# Side-chain swaps in an antibody Fv against a Chitinophagaceae four-helix bundle protein

The target is a four-helix bundle protein from Chitinophagaceae.

Target sequence: MFLKLNHQKLDVYDASQRLVFECYKLCKSLPPEERFGMISQVRRAALSIHLNISEGASRKSQTERKRYYEIARGSIVELDASLDVANSLNYIRKEDISDLGKAIIRCFQILSGLMR

Starting heavy (HC) and light (LC) chains, each numbered sequentially: VH: EVQLQQSGPELVQPGASVKISCKTSGYPFELLLIHWVKQSHGKSLEWIGGIIAMNGETSYKQSFKDKATLTVDKSSSTAYMELNSLTSEDSAVYYCATLLFAYWGQGTLVTVSA VL: DILLTQSPAILSVSPGERVSFSCRASQSIDFFLHWFQQRINGSPRLLIEYADMLLSGIPSRFSGSGSGTDFTLTINSVESEDIADYYCQQTFNDSLTFGSGTKLEIK

Backbone model:
Amino acid sequence: MFLKLNHQKLDVYDASQRLVFECYKLCKSLPPEERFGMISQVRRAALSIHLNISEGASRKSQTERKRYYEIARGSIVELDASLDVANSLNYIRKEDISDLGKAIIRCFQILSGLMR
Amino acid sequence: EVQLQQSGPELVQPGASVKISCKTSGYPFELLLIHWVKQSHGKSLEWIGGIIAMNGETSYKQSFKDKATLTVDKSSSTAYMELNSLTSEDSAVYYCATLLFAYWGQGTLVTVSA
Amino acid sequence: DILLTQSPAILSVSPGERVSFSCRASQSIDFFLHWFQQRINGSPRLLIEYADMLLSGIPSRFSGSGSGTDFTLTINSVESEDIADYYCQQTFNDSLTFGSGTKLEIK
Repeated sequence: MFLKLNHQKLDVYDASQRLVFECYKLCKSLPPEERFGMISQVRRAALSIHLNISEGASRKSQTERKRYYEIARGSIVELDASLDVANSLNYIRKEDISDLGKAIIRCFQILSGLMR
Repeated sequence: EVQLQQSGPELVQPGASVKISCKTSGYPFELLLIHWVKQSHGKSLEWIGGIIAMNGETSYKQSFKDKATLTVDKSSSTAYMELNSLTSEDSAVYYCATLLFAYWGQGTLVTVSA
Repeated sequence: DILLTQSPAILSVSPGERVSFSCRASQSIDFFLHWFQQRINGSPRLLIEYADMLLSGIPSRFSGSGSGTDFTLTINSVESEDIADYYCQQTFNDSLTFGSGTKLEIK
């Protein structure tokens, strides 16, 4: 009655996969010189987001779920910062990654809601 | 670009089974959650279930648990739905979809002859 | 299961008119409501995610609003290409459901 249980396992899985998809699409636009730099960091952050969301969604304890969701949200902030660098280096334009931007906002809102 | 290519139309007899395929490209198949949706002629959409390609974990709408079986073949990047014990009520177009329903297959018409 | 009730079943309007589609949930689904367009002989097309997030490539005349139980899809100025069926869908729980749909016709 008073406990809010996570009933959105399919939705949060799909939303995080949509974000990973947009990140991999972005990486195709980055120069090959960044393979071990920015490309590696973007992919690592995207996978961290997905894995921690998936782990959190599988936990029964609200405290454990919030811990994993906090890690995922931190990786979203890291991803967003990497995009700022990519934009500053003229690897990308904001208008060309609008779907990625929406996926970031989406996942951030879902996580913030699930952590309340 | 993500693409979902479904198998062609099926004309089947009552009581038989049919297996519909959904081949994906443009994204690593193992990372996908594949949804299946039924649409009877002139009717709304009904969610059947979904399957996580990585581990084969399935979720079904209760009304479809005894009707549909979802599987995956990672080596061919293909998801499958088998419908058993077909009746005229199963005549419909069946879709696969992924990435929060942003990408859909073209649909597979199943016609169960009377 | 969460029931999504769409009304009316048919909307008949003139080109250029503003039209609104209603979707009402049988319980609160927060913002977990999505809108789809389906033209004749076509696959469903995602227009709006999470009540109000318009997908890129969808015309800006489309918008969504609402939360909780009452949701609205709006087309500010209907064009002939908008003739289609429109469906809402919820992903609030793991028993996903669609609304019954609203058919848009042009007079």

All structures and outcomes here are computed predictions, not binding measurements.

## Mutant 1

With LC phenylalanine 32 to asparagine, the predicted hold on the target is weaker. The CDR-L1 ring packs against target Gln8, Asp11 and Ile110, whereas asparagine only grazes Asp11. New polar contacts elsewhere apparently cannot offset the lost packing and other losses, including the LC Tyr50 hydrogen bond to target Asp11.

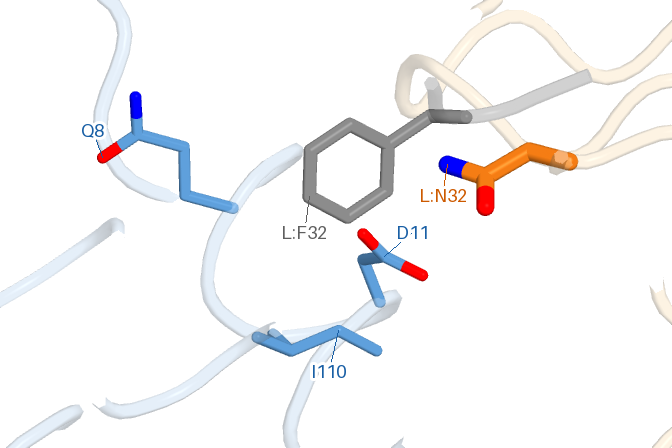
LC phenylalanine 32 to asparagine near target Gln8, Asp11 and Ile110, with the old side chain gray, the new one orange and target residues blue. Dashes in these pictures mark polar contacts in a single prediction; the text counts only contacts that most of the models share.

## Mutant 2

Modelling places LC leucine 96 to phenylalanine far below the running best. The CDR-L3 leucine only brushes target Leu10, and the mutant cannot be positioned reliably. The larger ring may crowd its neighbours.

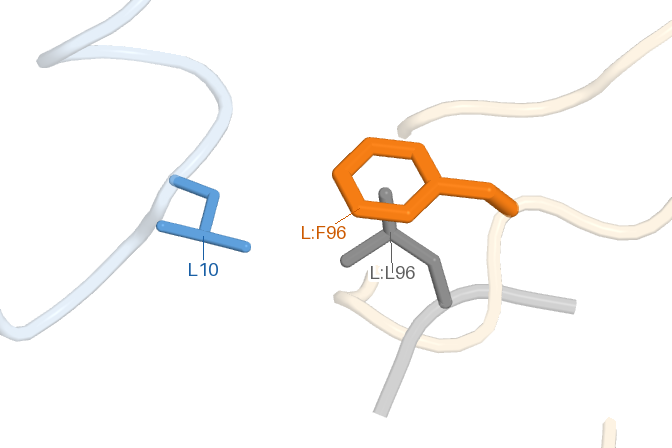
LC leucine 96 to phenylalanine near target Leu10.

## Mutant 3

LC tyrosine 50 to asparagine is predicted to hurt binding severely. This CDR-L2 tyrosine hydrogen-bonds to target Asp11 and packs against Asp11, Arg106 and Ile110. The mutant has no convincing binding mode, probably because asparagine lacks the reach and surface to bridge those residues.

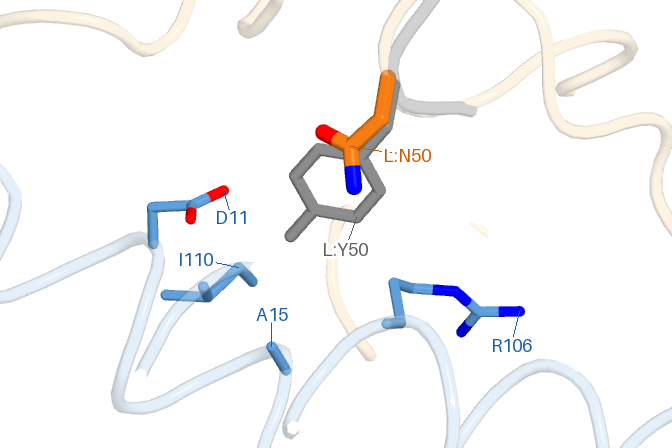
LC tyrosine 50 to asparagine, overlaid on the earlier pose, with target Asp11, Ala15, Arg106 and Ile110.

## Mutant 4

The model suggests that LC methionine 53 to aspartate leaves affinity higher than before. In CDR-L2, methionine lies against target Lys102, Ile105 and Arg106. Aspartate keeps the Lys102 contact and forms a salt bridge with Arg106, so negative charge appears to suit this basic patch. HC Pro28 and Ala102 also gain contacts with target Tyr24 and Arg18, respectively. This mutant becomes the running best.

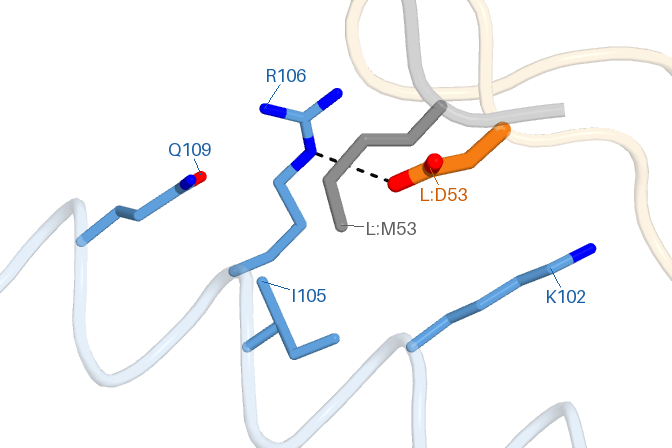
LC methionine 53 to aspartate near target Lys102, Ile105, Arg106 and Gln109.

## Mutant 5

Once LC phenylalanine 92 to methionine is made, the predicted interaction is largely preserved. The CDR-L3 phenylalanine rests on target Asn6 and hydrogen-bonds to Gln8 through its backbone, while methionine only skims Gln8. These contacts seem dispensable, but the running best stands.

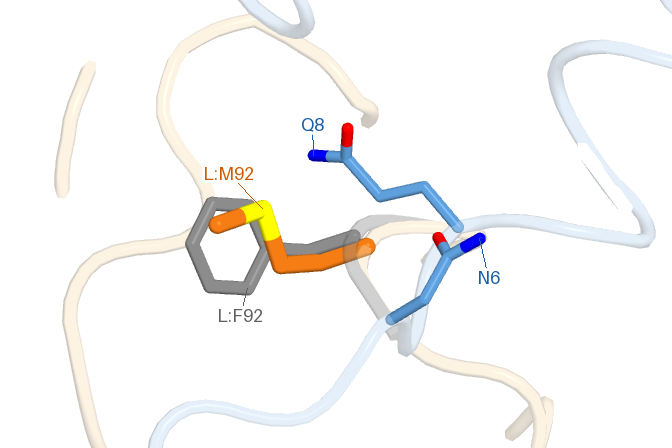
LC phenylalanine 92 to methionine near target Asn6 and Gln8.

## Mutant 6

In the HC leucine 31 to asparagine mutant, the modelled hold is much weaker. This CDR-H1 position trades packing on target His50 for a backbone hydrogen bond to Gln17, and HC Leu100 loses its backbone bond to target Asp14. Lost nonpolar surface may contribute, but the contacts do not explain so large a drop.

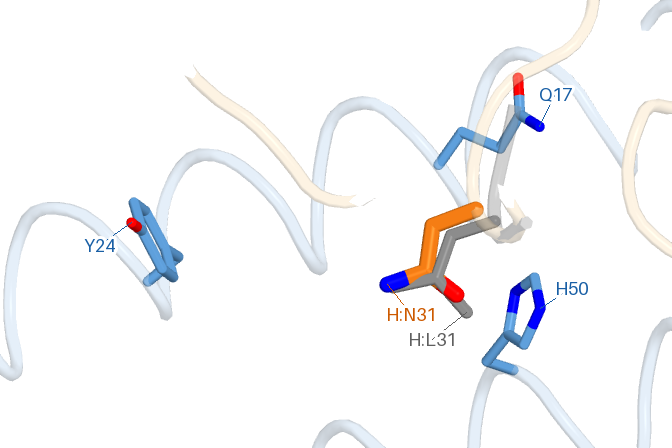
HC leucine 31 to asparagine near target Gln17, Tyr24 and His50.

## Mutant 7

HC leucine 99 to isoleucine is computed to be about level with the running best. Both isomers pack from CDR-H3 against target Gln17, Arg18 and Phe21. New hydrogen bonds to Gln17 may balance contacts that neighbouring residues lose with target Asp14. The swap is not kept.

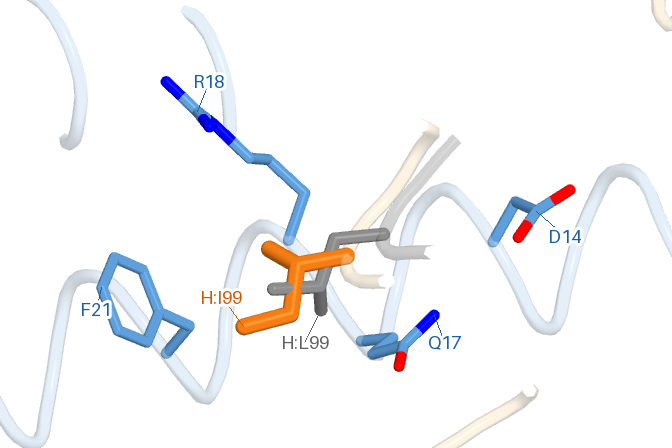
HC leucine 99 to isoleucine near target Asp14, Gln17, Arg18 and Phe21.

## Mutant 8

LC phenylalanine 92 to tyrosine neither clearly helps nor hurts predicted binding. The contacts with target Asn6 and Gln8 disappear, and tyrosine finds no lasting partner. As with methionine, the position appears to contribute little, and phenylalanine stays.

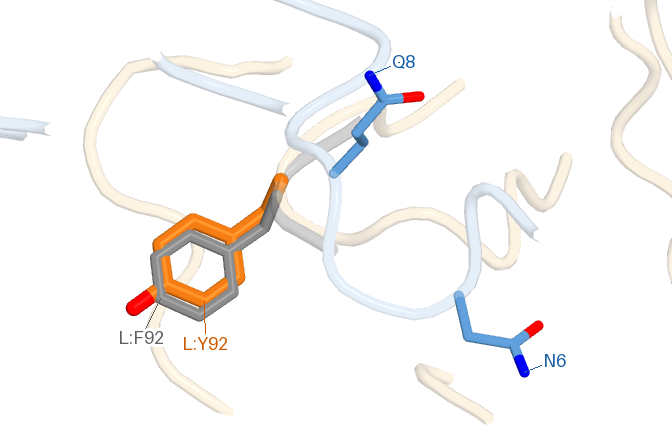
LC phenylalanine 92 to tyrosine near target Asn6 and Gln8.

## Mutant 9

The model suggests that HC leucine 99 to tryptophan leaves affinity far lower than before. No dependable complex emerges. Since isoleucine is tolerated, the space against target Gln17, Arg18 and Phe21 probably fits a medium aliphatic side chain but not a bulky indole.

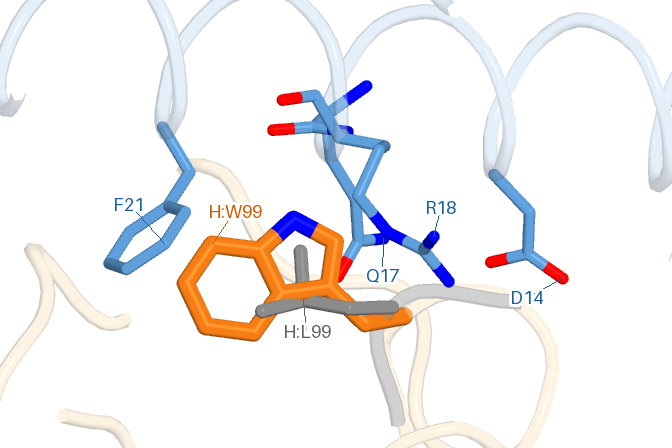
HC leucine 99 to tryptophan near target Asp14, Gln17, Arg18 and Phe21.

## Mutant 10

Once LC histidine 34 to lysine is made, the predicted interaction is badly undermined. The CDR-L1 histidine makes only marginal contact with target Asp11, yet the mutant's placement becomes uncertain. Lysine might seem a natural partner for aspartate, but a long, charged side chain may be hard to bury here.

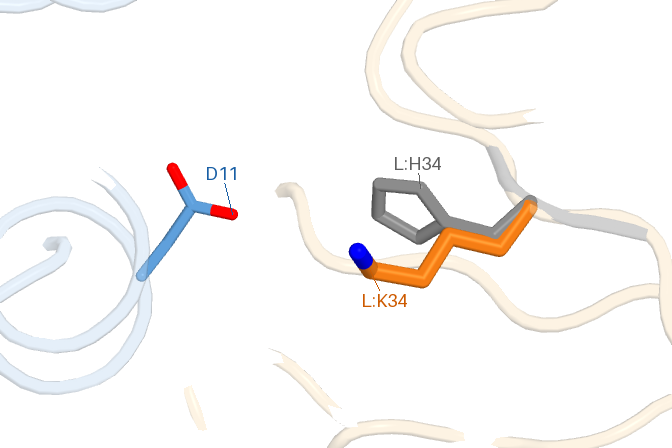
LC histidine 34 to lysine, overlaid on the earlier pose, with target Asp11.

## Mutant 11

With LC tyrosine 50 to glutamate, the expected hold on the target is far weaker. The model finds no trustworthy arrangement to replace tyrosine's contacts with target Asp11, Arg106 and Ile110. Glutamate could repel Asp11, but neutral asparagine fares badly too, so loss of the phenolic ring is the likelier shared cause.

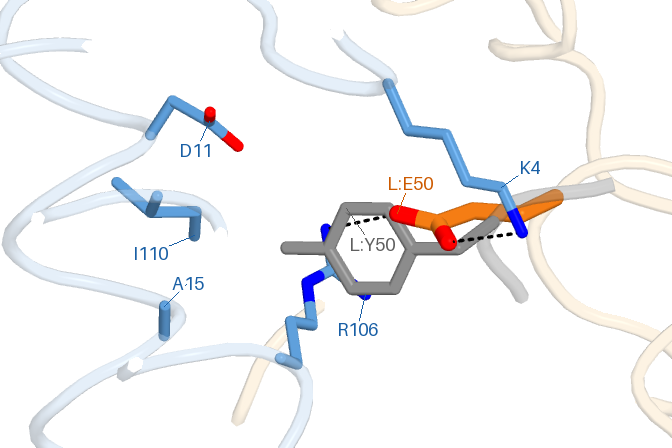
LC tyrosine 50 to glutamate near target Lys4, Asp11, Ala15, Arg106 and Ile110.

## Mutant 12

Modelling places HC isoleucine 52 to valine roughly level with the running best. Both CDR-H2 side chains pack on target Tyr13, so the smaller one seems sufficient. Isoleucine is retained.

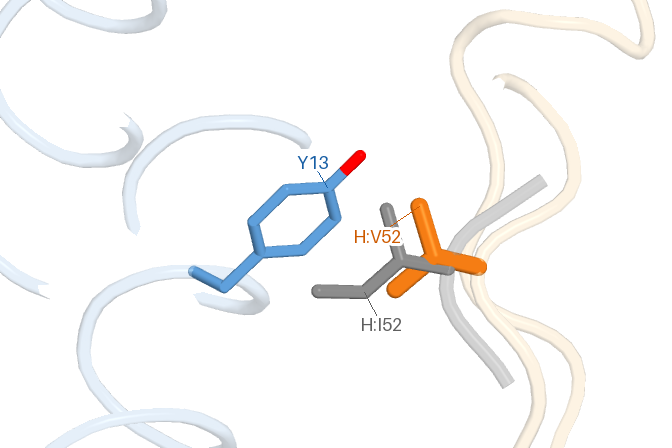
HC isoleucine 52 to valine near target Tyr13.

## Mutant 13

HC tyrosine 27 to tryptophan is predicted to help binding. The CDR-H1 tyrosine hydrogen-bonds to target Gln17 and packs on Phe21 and Tyr24. Tryptophan gives up that bond but extends the packing to Val20, and broader coverage of this hydrophobic patch plausibly outweighs the loss. LC Phe31 and Asp53 also gain packing on target Gln109 and Arg106, respectively. The swap joins LC Asp53 in the running best.

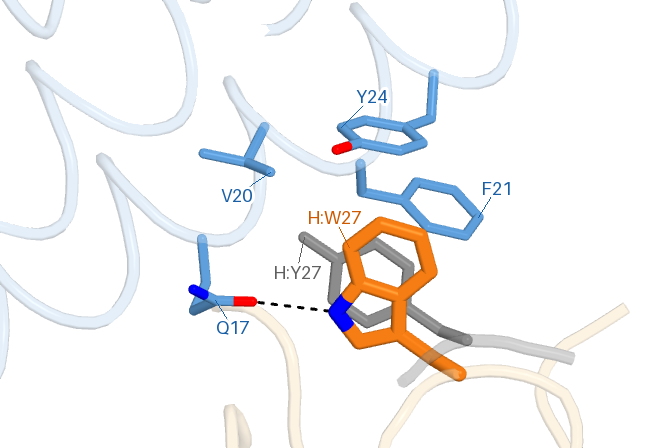
HC tyrosine 27 to tryptophan near target Gln17, Val20, Phe21 and Tyr24.

## Mutant 14

The model suggests that HC leucine 99 to isoleucine, now alongside HC Trp27, leaves affinity about where it was. Of leucine's target partners Gln17, Arg18 and Phe21, isoleucine keeps only Arg18. HC Trp27 picks up Gln17, which may compensate. Leucine again stays.

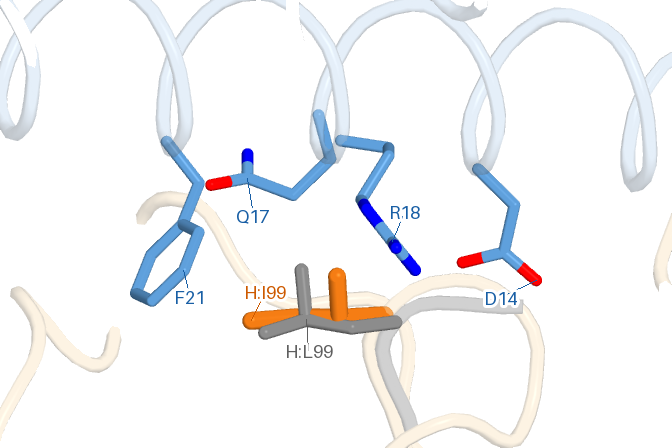
HC leucine 99 to isoleucine near target Asp14, Gln17, Arg18 and Phe21.

## Mutant 15

Once HC leucine 32 to glutamine is made, the modelled interaction is essentially preserved. This CDR-H1 leucine has no persistent target contact, and glutamine only brushes target Tyr13 and Gln17, apparently too lightly to matter. The swap is not carried forward.

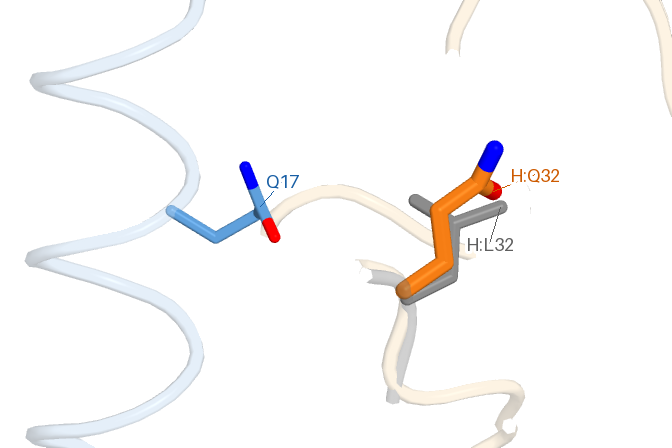
HC leucine 32 to glutamine near target Gln17.

## Mutant 16

In the LC serine 56 to leucine mutant, the predicted hold is weaker. The CDR-L2 serine hydrogen-bonds to target Asp99 through both backbone and side chain. Leucine keeps only the backbone bond, so the missing hydroxyl is the likely cost.

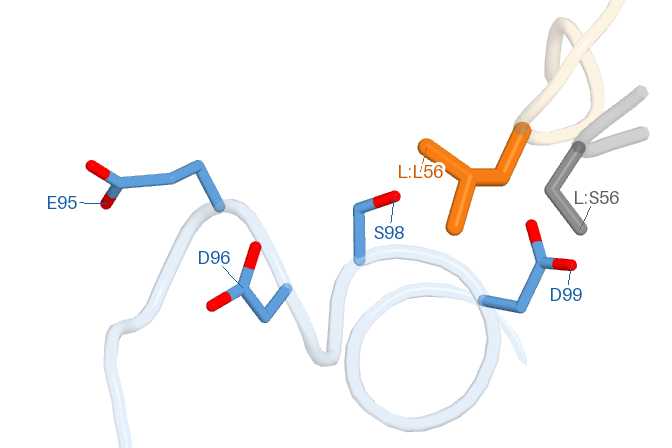
LC serine 56 to leucine near target Glu95, Asp96, Ser98 and Asp99.

## Mutant 17

Modelling places LC threonine 91 to leucine far below the running best. The CDR-L3 threonine hydrogen-bonds to and packs against target Asp11, and the mutant settles into no credible complex. Leucine probably both crowds the carboxylate and deprives it of a donor.

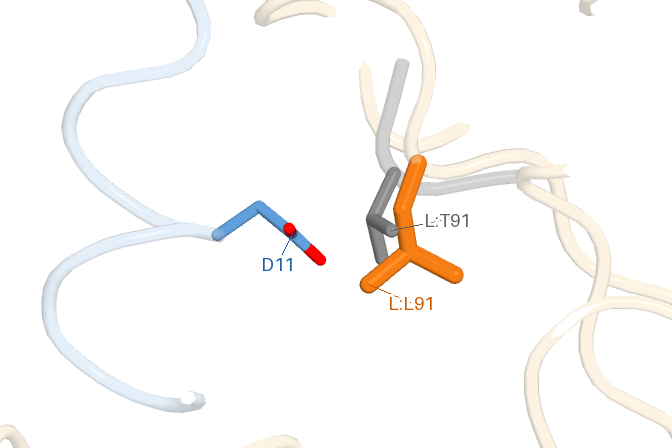
LC threonine 91 to leucine, overlaid on the earlier pose, with target Asp11.

## Mutant 18

HC alanine 102 to leucine is predicted to help binding. The CDR-H3 alanine scarcely reaches target Arg18, whereas leucine packs against it. Arginine offers a long aliphatic stem, and the larger side chain probably fills spare room beside it. This mutant becomes the running best.

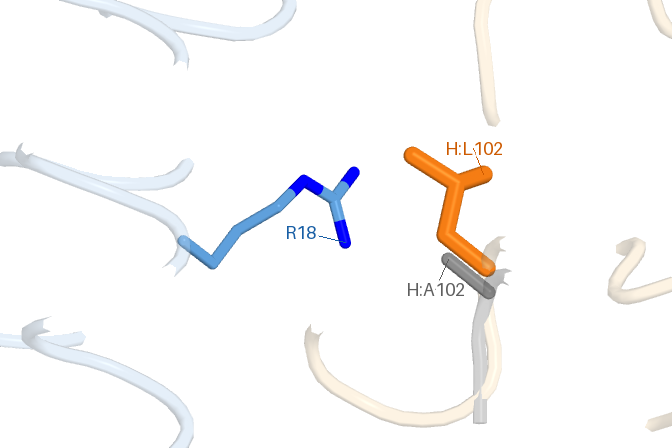
HC alanine 102 to leucine near target Arg18.

## Final design and target preferences

The overall best carries three swaps: LC methionine 53 to aspartate, HC tyrosine 27 to tryptophan and HC alanine 102 to leucine. Its interface is modelled with confidence, and its predicted binding is far better than that of the starting design.

Final sequences: VH: EVQLQQSGPELVQPGASVKISCKTSGWPFELLLIHWVKQSHGKSLEWIGGIIAMNGETSYKQSFKDKATLTVDKSSSTAYMELNSLTSEDSAVYYCATLLFLYWGQGTLVTVSA VL: DILLTQSPAILSVSPGERVSFSCRASQSIDFFLHWFQQRINGSPRLLIEYADDLLSGIPSRFSGSGSGTDFTLTINSVESEDIADYYCQQTFNDSLTFGSGTKLEIK

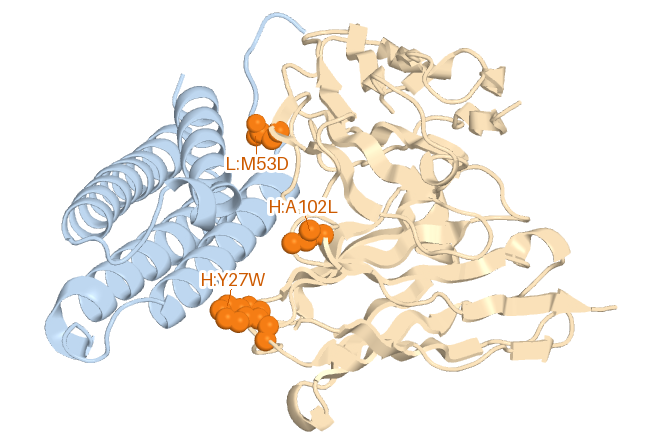
The final complex, with the target pale blue, the binder pale orange and side chains that differ from the start as orange spheres.

Around target Asp11, the predictions favor the hydroxyl donors LC Tyr50 and Thr91, with the rings of LC Phe32 and Tyr50 extending to target Ile110. They also favor an acid at LC 53 for target Arg106 and serine at LC 56 for target Asp99. On the heavy chain, they favor a large aromatic at HC 27 over target Val20, Phe21 and Tyr24, and medium aliphatic side chains at HC 99 and 102 against target Arg18. LC 92, HC 32 and HC 52 tolerate the swaps tested.

The predictions argue against replacing the LC 32 or 50 rings with smaller polar groups, removing the LC 56 or 91 hydroxyls, and adding bulk at HC 99 or LC 96. Lysine at LC 34 and asparagine at HC 31 are also disfavored.